Q: The target is a helix-turn-helix transcriptional regulator from Deinococcus.

Target sequence: MSVKRRSSALSIQEVQYLERLGAHIRALRQAHELGLDELADRAGLHRTHLWKIEKGQLNAGAISYVRLASQLGVAPGELFPAFPLPPDQAQREPS

Starting nanobody, numbered sequentially: DVQLVESGGGLVQPGGSLRLSCAASESIAGIDLLAWYRQGPGEQRELVAVILQGGSTIYADSVKGRFTISRDNAKNMVYLLMSNLRPEDTAVYYCNRGKKGPWGQGTQVTVSS

Modelled complex:
Amino acid sequence: MSVKRRSSALSIQEVQYLERLGAHIRALRQAHELGLDELADRAGLHRTHLWKIEKGQLNAGAISYVRLASQLGVAPGELFPAFPLPPDQAQREPS
Amino acid sequence: DVQLVESGGGLVQPGGSLRLSCAASESIAGIDLLAWYRQGPGEQRELVAVILQGGSTIYADSVKGRFTISRDNAKNMVYLLMSNLRPEDTAVYYCNRGKKGPWGQGTQVTVSS
């Protein structure tokens, strides 16, 4: 029996994408000088979910990203990098 | 600590353009986040644009499509190219490492007909 869940079967490309998406959110949070708990509360998210989102460890629902964008003062699309990531950016993003 | 000094502000007409500069006292090549902020009359300081070490840029909704942040690591400079300026862009502009203070003096941008 596998110990891995179905969600852990994301491709390497998809994992890297979620990591970059999370890095954008973390960067905006830090630029606003917001703590993790503060942003989670403003966005109506659990702290653990936001932590995973920022690490690229959760493929969250679209509404979660919309809420984050709203609280961070950007259009939702501004959070999302190109897909697939440029090869240079994919190599640079272990958070 | 890296010191960041803003310049390039001035008086412009609506629709005009300006390029703001931020000179760093040390290398910025290793700085993971650099950003421009602004504070208008009677307003709180707000984030305008962010540039990450990897070159990704992120813009506040109010300036998206009109402003461009860039960095030149060889010259230790961060820039903000502002286009299609409007009266509501009138503010003191600051650059920072995304950390609360210490803030520099900033550079005044005034957009007036």

A: All structures and binding effects here are computed predictions, not measurements.

Q: Binder L33, in CDR1, touches target A27 and A31. What does L33F do?

A: It is predicted to bind far better and becomes the working design. The ring keeps both alanines and reaches target Q30, while binder L52 gains target A23. Small alanine side chains probably leave room for a broad hydrophobic ring against the helix.

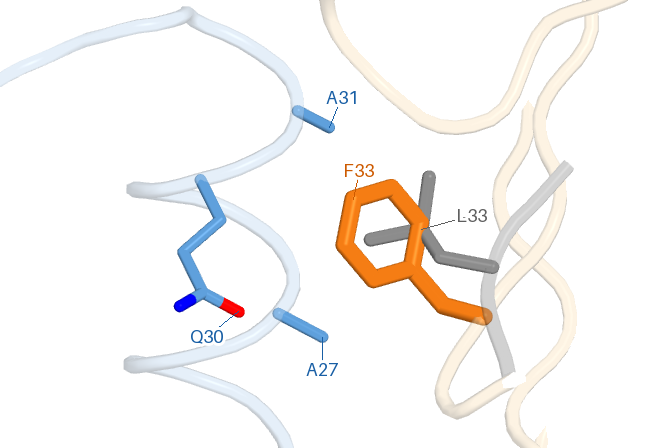
L33F beside target A27, Q30 and A31, with the old side chain gray, the new one orange and the target blue. The close-ups each come from a single predicted structure, whose polar contacts are dashed; the text follows the consensus of the predictions, so the two can differ.

Q: In CDR2, L52 contacts target A23 and A27, Q53 has no steady partner, and G54 grazes target D88 and Q89. What about L52V/Q53E/G54W?

A: This mutant underperforms in silico. W54 meets target R20, A23, H24 and Q89, but V52 only brushes the helix and E53 stays free. Shortening residue 52 may cost packing, though its effect isn't isolated.

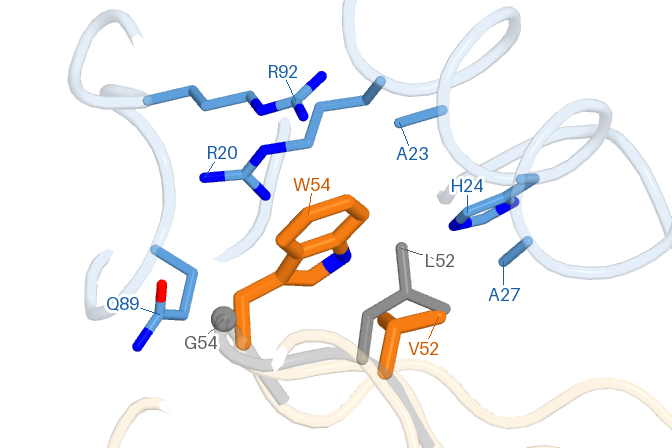
G54W and L52V near target R20, A23, H24, A27 and Q89.

Q: And G54W alone, replacing that lightly touching glycine?

A: It too is a poorer predicted binder. Tryptophan reaches target R20, A23, Q89 and P94, but the nanobody shifts, losing contacts that include the hydrogen bond from its Y59 backbone to target E78. The added bulk seems to displace useful interactions.

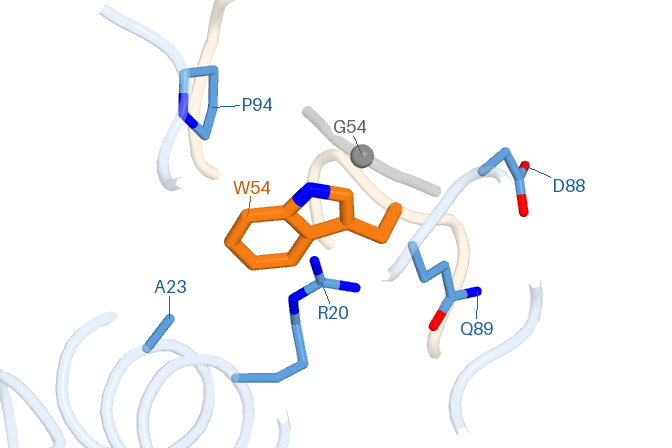
G54W with target R20, A23, D88, Q89 and P94.

Q: What does L52P do to the leucine over target A23 and A27?

A: It is predicted to be very harmful. Proline keeps only A27, and its constrained backbone may also distort CDR2.

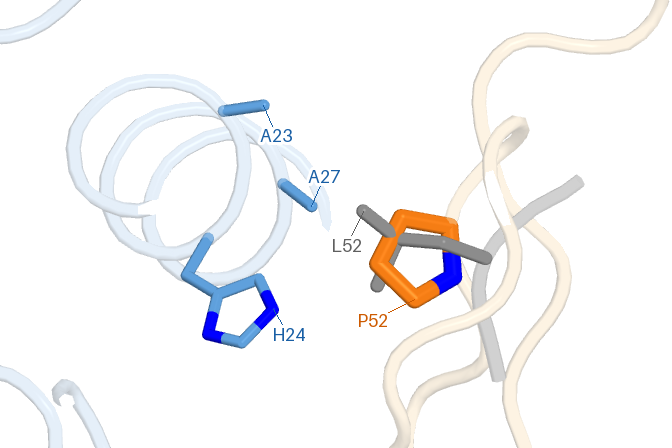
L52P beside target A23, H24 and A27.

Q: Binder F33 covers target A27, Q30 and A31, while binder S56 hydrogen-bonds to target H24. How does F33Y/S56Y fare?

A: It is predicted to bind far worse. The nanobody cannot be placed reliably, so contacts don't reveal which tyrosine is responsible.

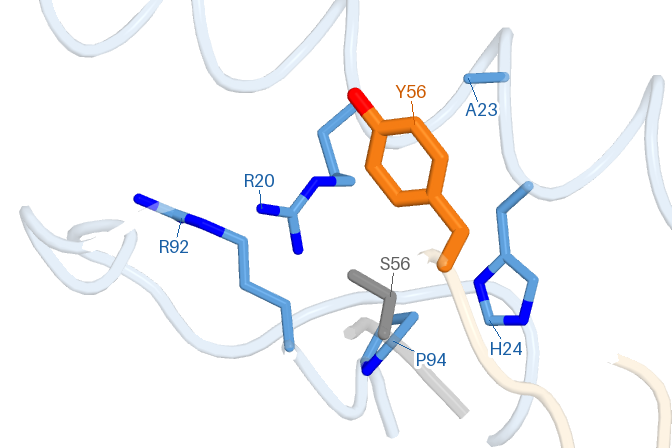
S56Y near target R20, A23 and H24.

Q: Binder V50 skims target A27, L28 and A31, G55 has no stable contact, and G98 in CDR3 brushes target Q30 and E33. What about V50S/G55F/G98R?

A: This is a far poorer predicted binder, with no dependable binding geometry to explain why.

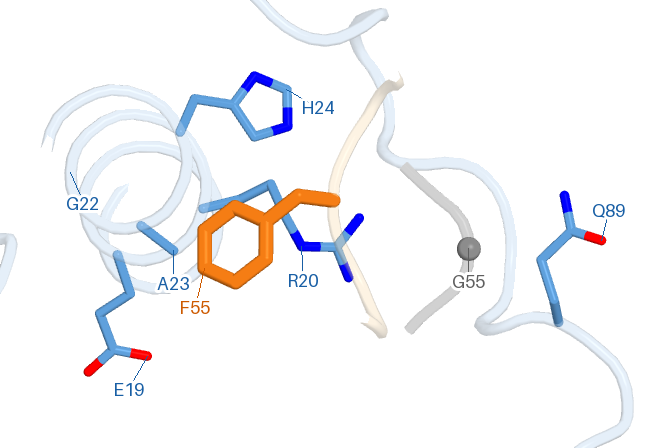
G55F laid onto the earlier design's pose, near target R20, A23, H24 and Q89.

Q: Binder I58 sits against target H24, L28 and E78. What happens with I58A?

A: The mutant underperforms badly in silico, and its placement becomes uncertain. Alanine probably removes hydrophobic bulk that anchors CDR2 against L28.

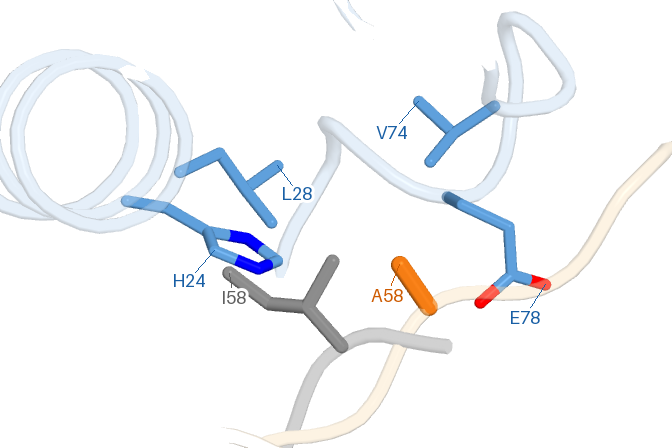
I58A with target H24, L28, V74 and E78.

Q: Back at the glycine near target D88 and Q89, what does G54R do?

A: It is predicted to bind worse. Arginine forms a salt bridge with target D88 but lies close to target R20, where repulsion between positive charges may outweigh the gain.

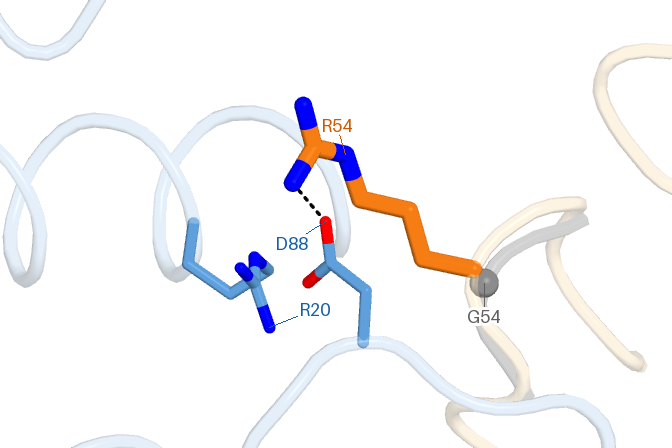
G54R beside target R20 and D88.

Q: G55N/S56D changes the free glycine and the serine bonded to target H24. What follows?

A: The pair is predicted to be helpful and joins the working design. N55 hydrogen-bonds to target Q89, while D56 keeps the H24 bond and adds a salt bridge to target R20. Matching that arginine with an acid plausibly helps, although either substitution could contribute.

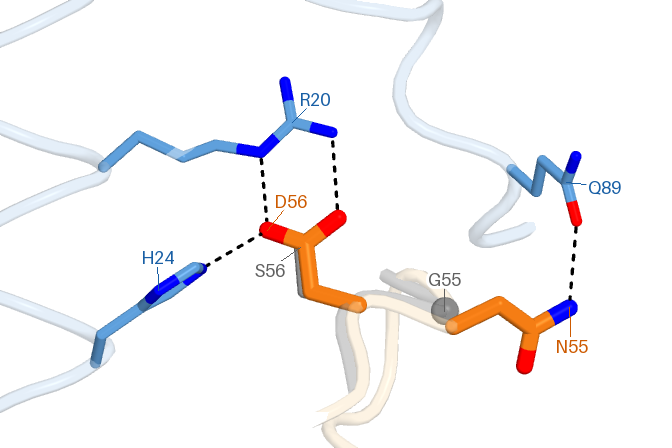
S56D and G55N with target R20, H24 and Q89.

Q: F33Y/D56S/I58F alters the ring on the target's alanines, that new acid, and the isoleucine on target L28. How does it compare?

A: It is predicted to bind far worse. Y33 hydrogen-bonds to the backbone of target Q30 and A31, and F58 reaches target V74. However, the nanobody moves, and both the R20 salt bridge and binder Y59's bond to target E78 disappear. The new contacts apparently cannot repay those losses.

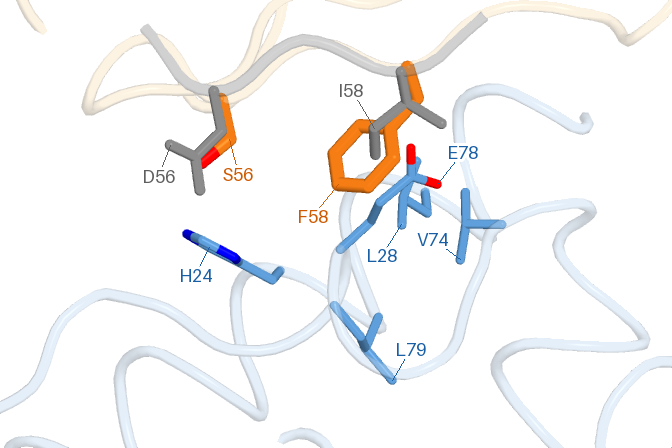
I58F and D56S near target H24, L28, V74 and E78, with the old binder laid onto the new pose.

Q: Binder G54 still grazes the target around Q89, and I58 meets target H24, L28 and E78. What about G54W/I58F?

A: Together they are predicted to be harmless, without a gain, so neither is kept. In a shifted pose, W54 rests on target R20 and A23, and F58 on target H24 and L28. Since G54W alone was unfavorable earlier, its effect seems to depend on its neighbors.

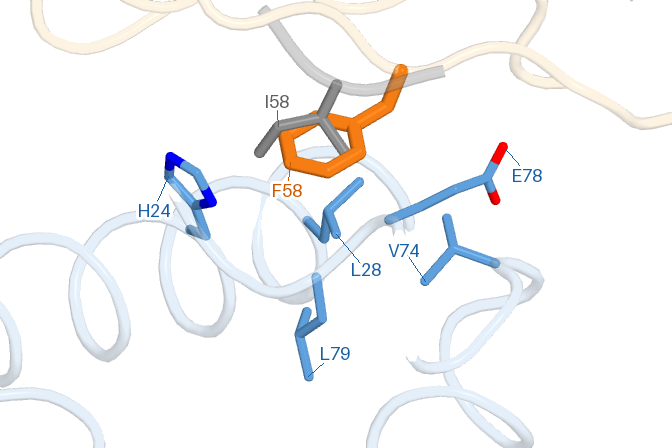
I58F among target H24, L28, V74, E78 and L79.

Q: G54T/N55L/G98P replaces two glycines with only glancing contacts and the asparagine bonded to target Q89. What is the result?

A: It outperforms the working design in silico and takes its place. T54 contacts target R20, P98 contacts target E33, and binder R97 gains a hydrogen bond to target Q30, while L55 has no lasting partner. Proline may steady CDR3, but the credit cannot be divided here.

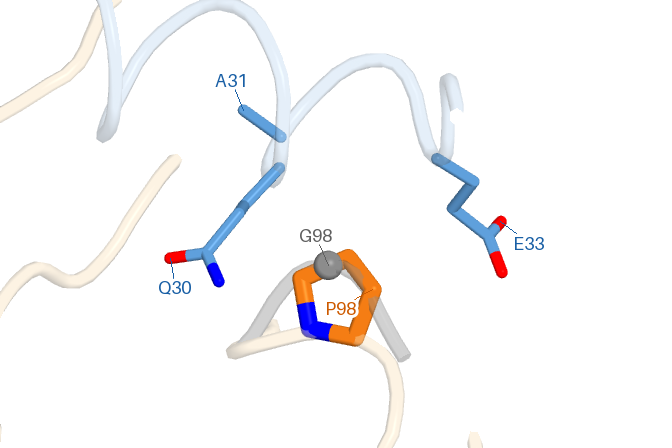
G98P beside target Q30, A31 and E33.

Q: With binder T54 against target R20, what does T54V do?

A: Predicted binding is about unchanged, and threonine stays. The similarly shaped valine also touches R20, suggesting that the hydroxyl is dispensable.

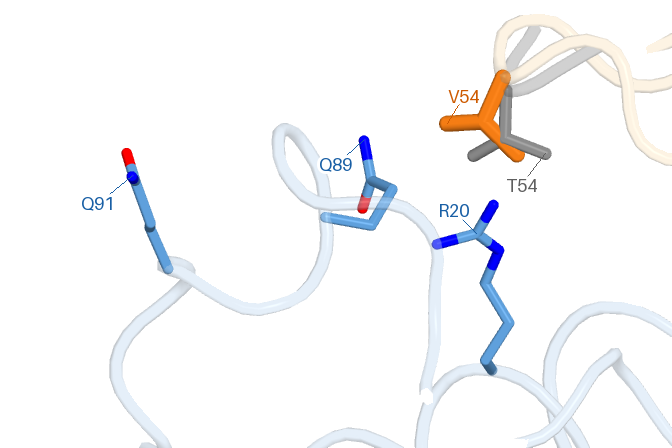
T54V near target R20, Q89 and Q91.

Q: Binder F33 covers the target's alanines, I58 meets target L28, and Y59's backbone bonds to target E78. How about F33I/I58T/Y59D?

A: That makes a far poorer predicted binder, with no trustworthy placement. Shrinking two hydrophobic side chains and putting an acid near E78 could each contribute.

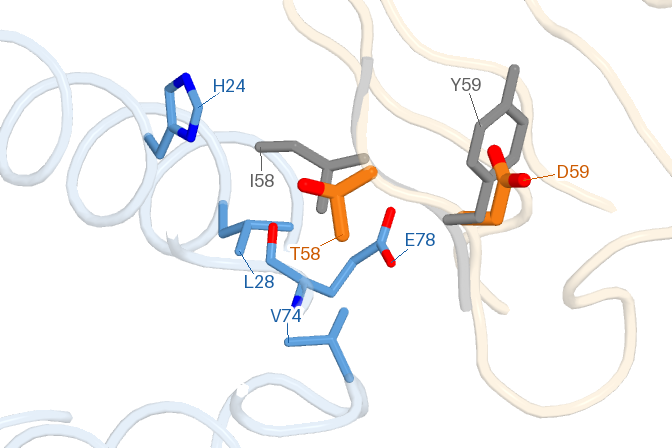
I58T and Y59D laid onto the earlier design's pose, near target H24, L28, V74 and E78.

Q: Binder L55 is free, D56 pairs with target R20 and H24, and P98 touches target E33. What does reverting them with L55G/D56S/P98G do?

A: It is predicted to be very harmful. G55 and G98 make only faint contact, S56 lacks the salt bridge and hydrogen bond, and binder R97 loses target Q30. This supports a role for the acid and the proline without separating them.

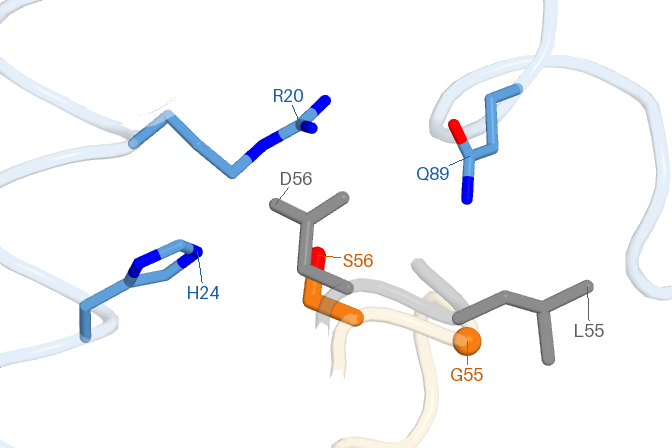
D56S and L55G with target R20, H24 and Q89.

Q: What about F33M/T54E/P98W, at the contacts with the target's alanines, R20 and E33, respectively?

A: It underperforms severely in silico. No reliable complex emerges, so the cause remains open.

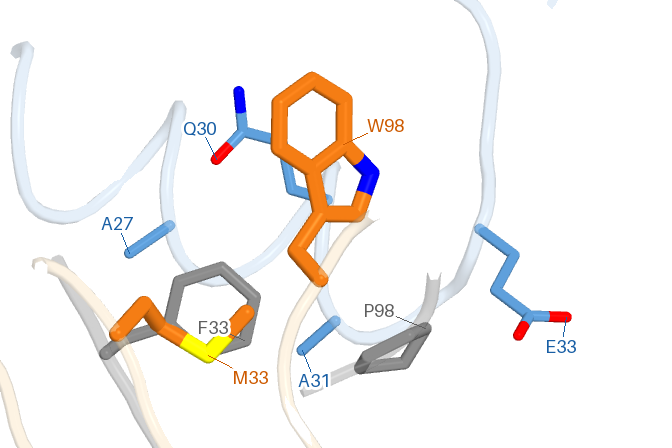
F33M and P98W near target A27, Q30, A31 and E33.

Q: Binder L52 now spans target A23, H24 and A27. How does L52F fare?

A: The mutant is predicted to bind worse. Phenylalanine loses A23, while binder F33, R97 and P98 lose target A31, Q30 and E33, respectively. The larger ring probably disturbs the fit along the helix.

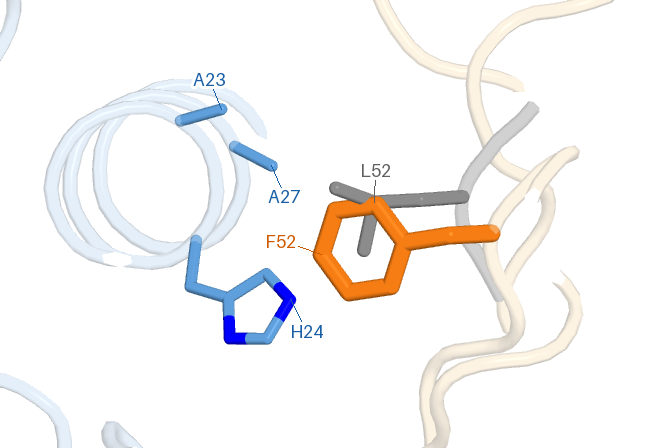
L52F beside target A23, H24 and A27.

Q: And P98L, replacing the proline against target E33?

A: It is predicted to be harmful. Leucine touches target Q30 and A31 instead, and binder R97's hydrogen bond to Q30 is lost. That fits the idea that proline holds CDR3 in a useful shape.

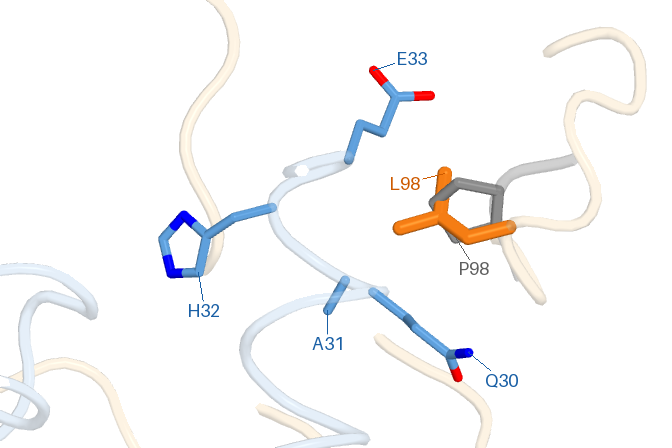
P98L with target Q30, A31, H32 and E33.

Q: Which design is best overall?

A: The one carrying L33F/G54T/G55L/S56D/G98P, which has a confidently modelled interface and is predicted to bind far better than the start.

Its sequence: DVQLVESGGGLVQPGGSLRLSCAASESIAGIDFLAWYRQGPGEQRELVAVILQTLDTIYADSVKGRFTISRDNAKNMVYLLMSNLRPEDTAVYYCNRPKKGPWGQGTQVTVSS

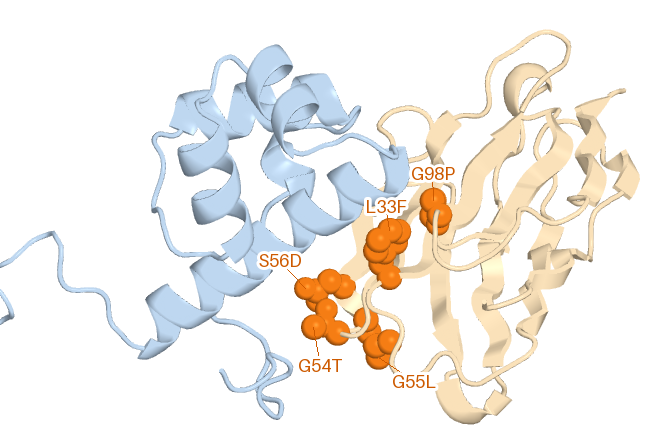
The final complex, with the target pale blue, the binder pale orange and side chains that differ from the start as orange spheres.

Q: What does this target want from a binder?

A: The predictions favor hydrophobic side chains fitted to its helix: phenylalanine at binder position 33 over target A27 and A31, leucine at 52 beside target A23, and a bulky residue such as isoleucine at 58 against target L28. Around these, they favor aspartate at 56 for target R20 and H24, threonine or valine at 54, and proline at 98, though the gains at 54 and 56 come only from combined substitutions. The unchanged framework adds Y37 and L47 at target A31, and K64 at target E78.

They disfavor alanine at 58, proline or phenylalanine at 52, leucine at 98, and a positive charge at 54 beside target R20. Large rings in CDR2 call for caution, since their new contacts can come at the expense of existing ones.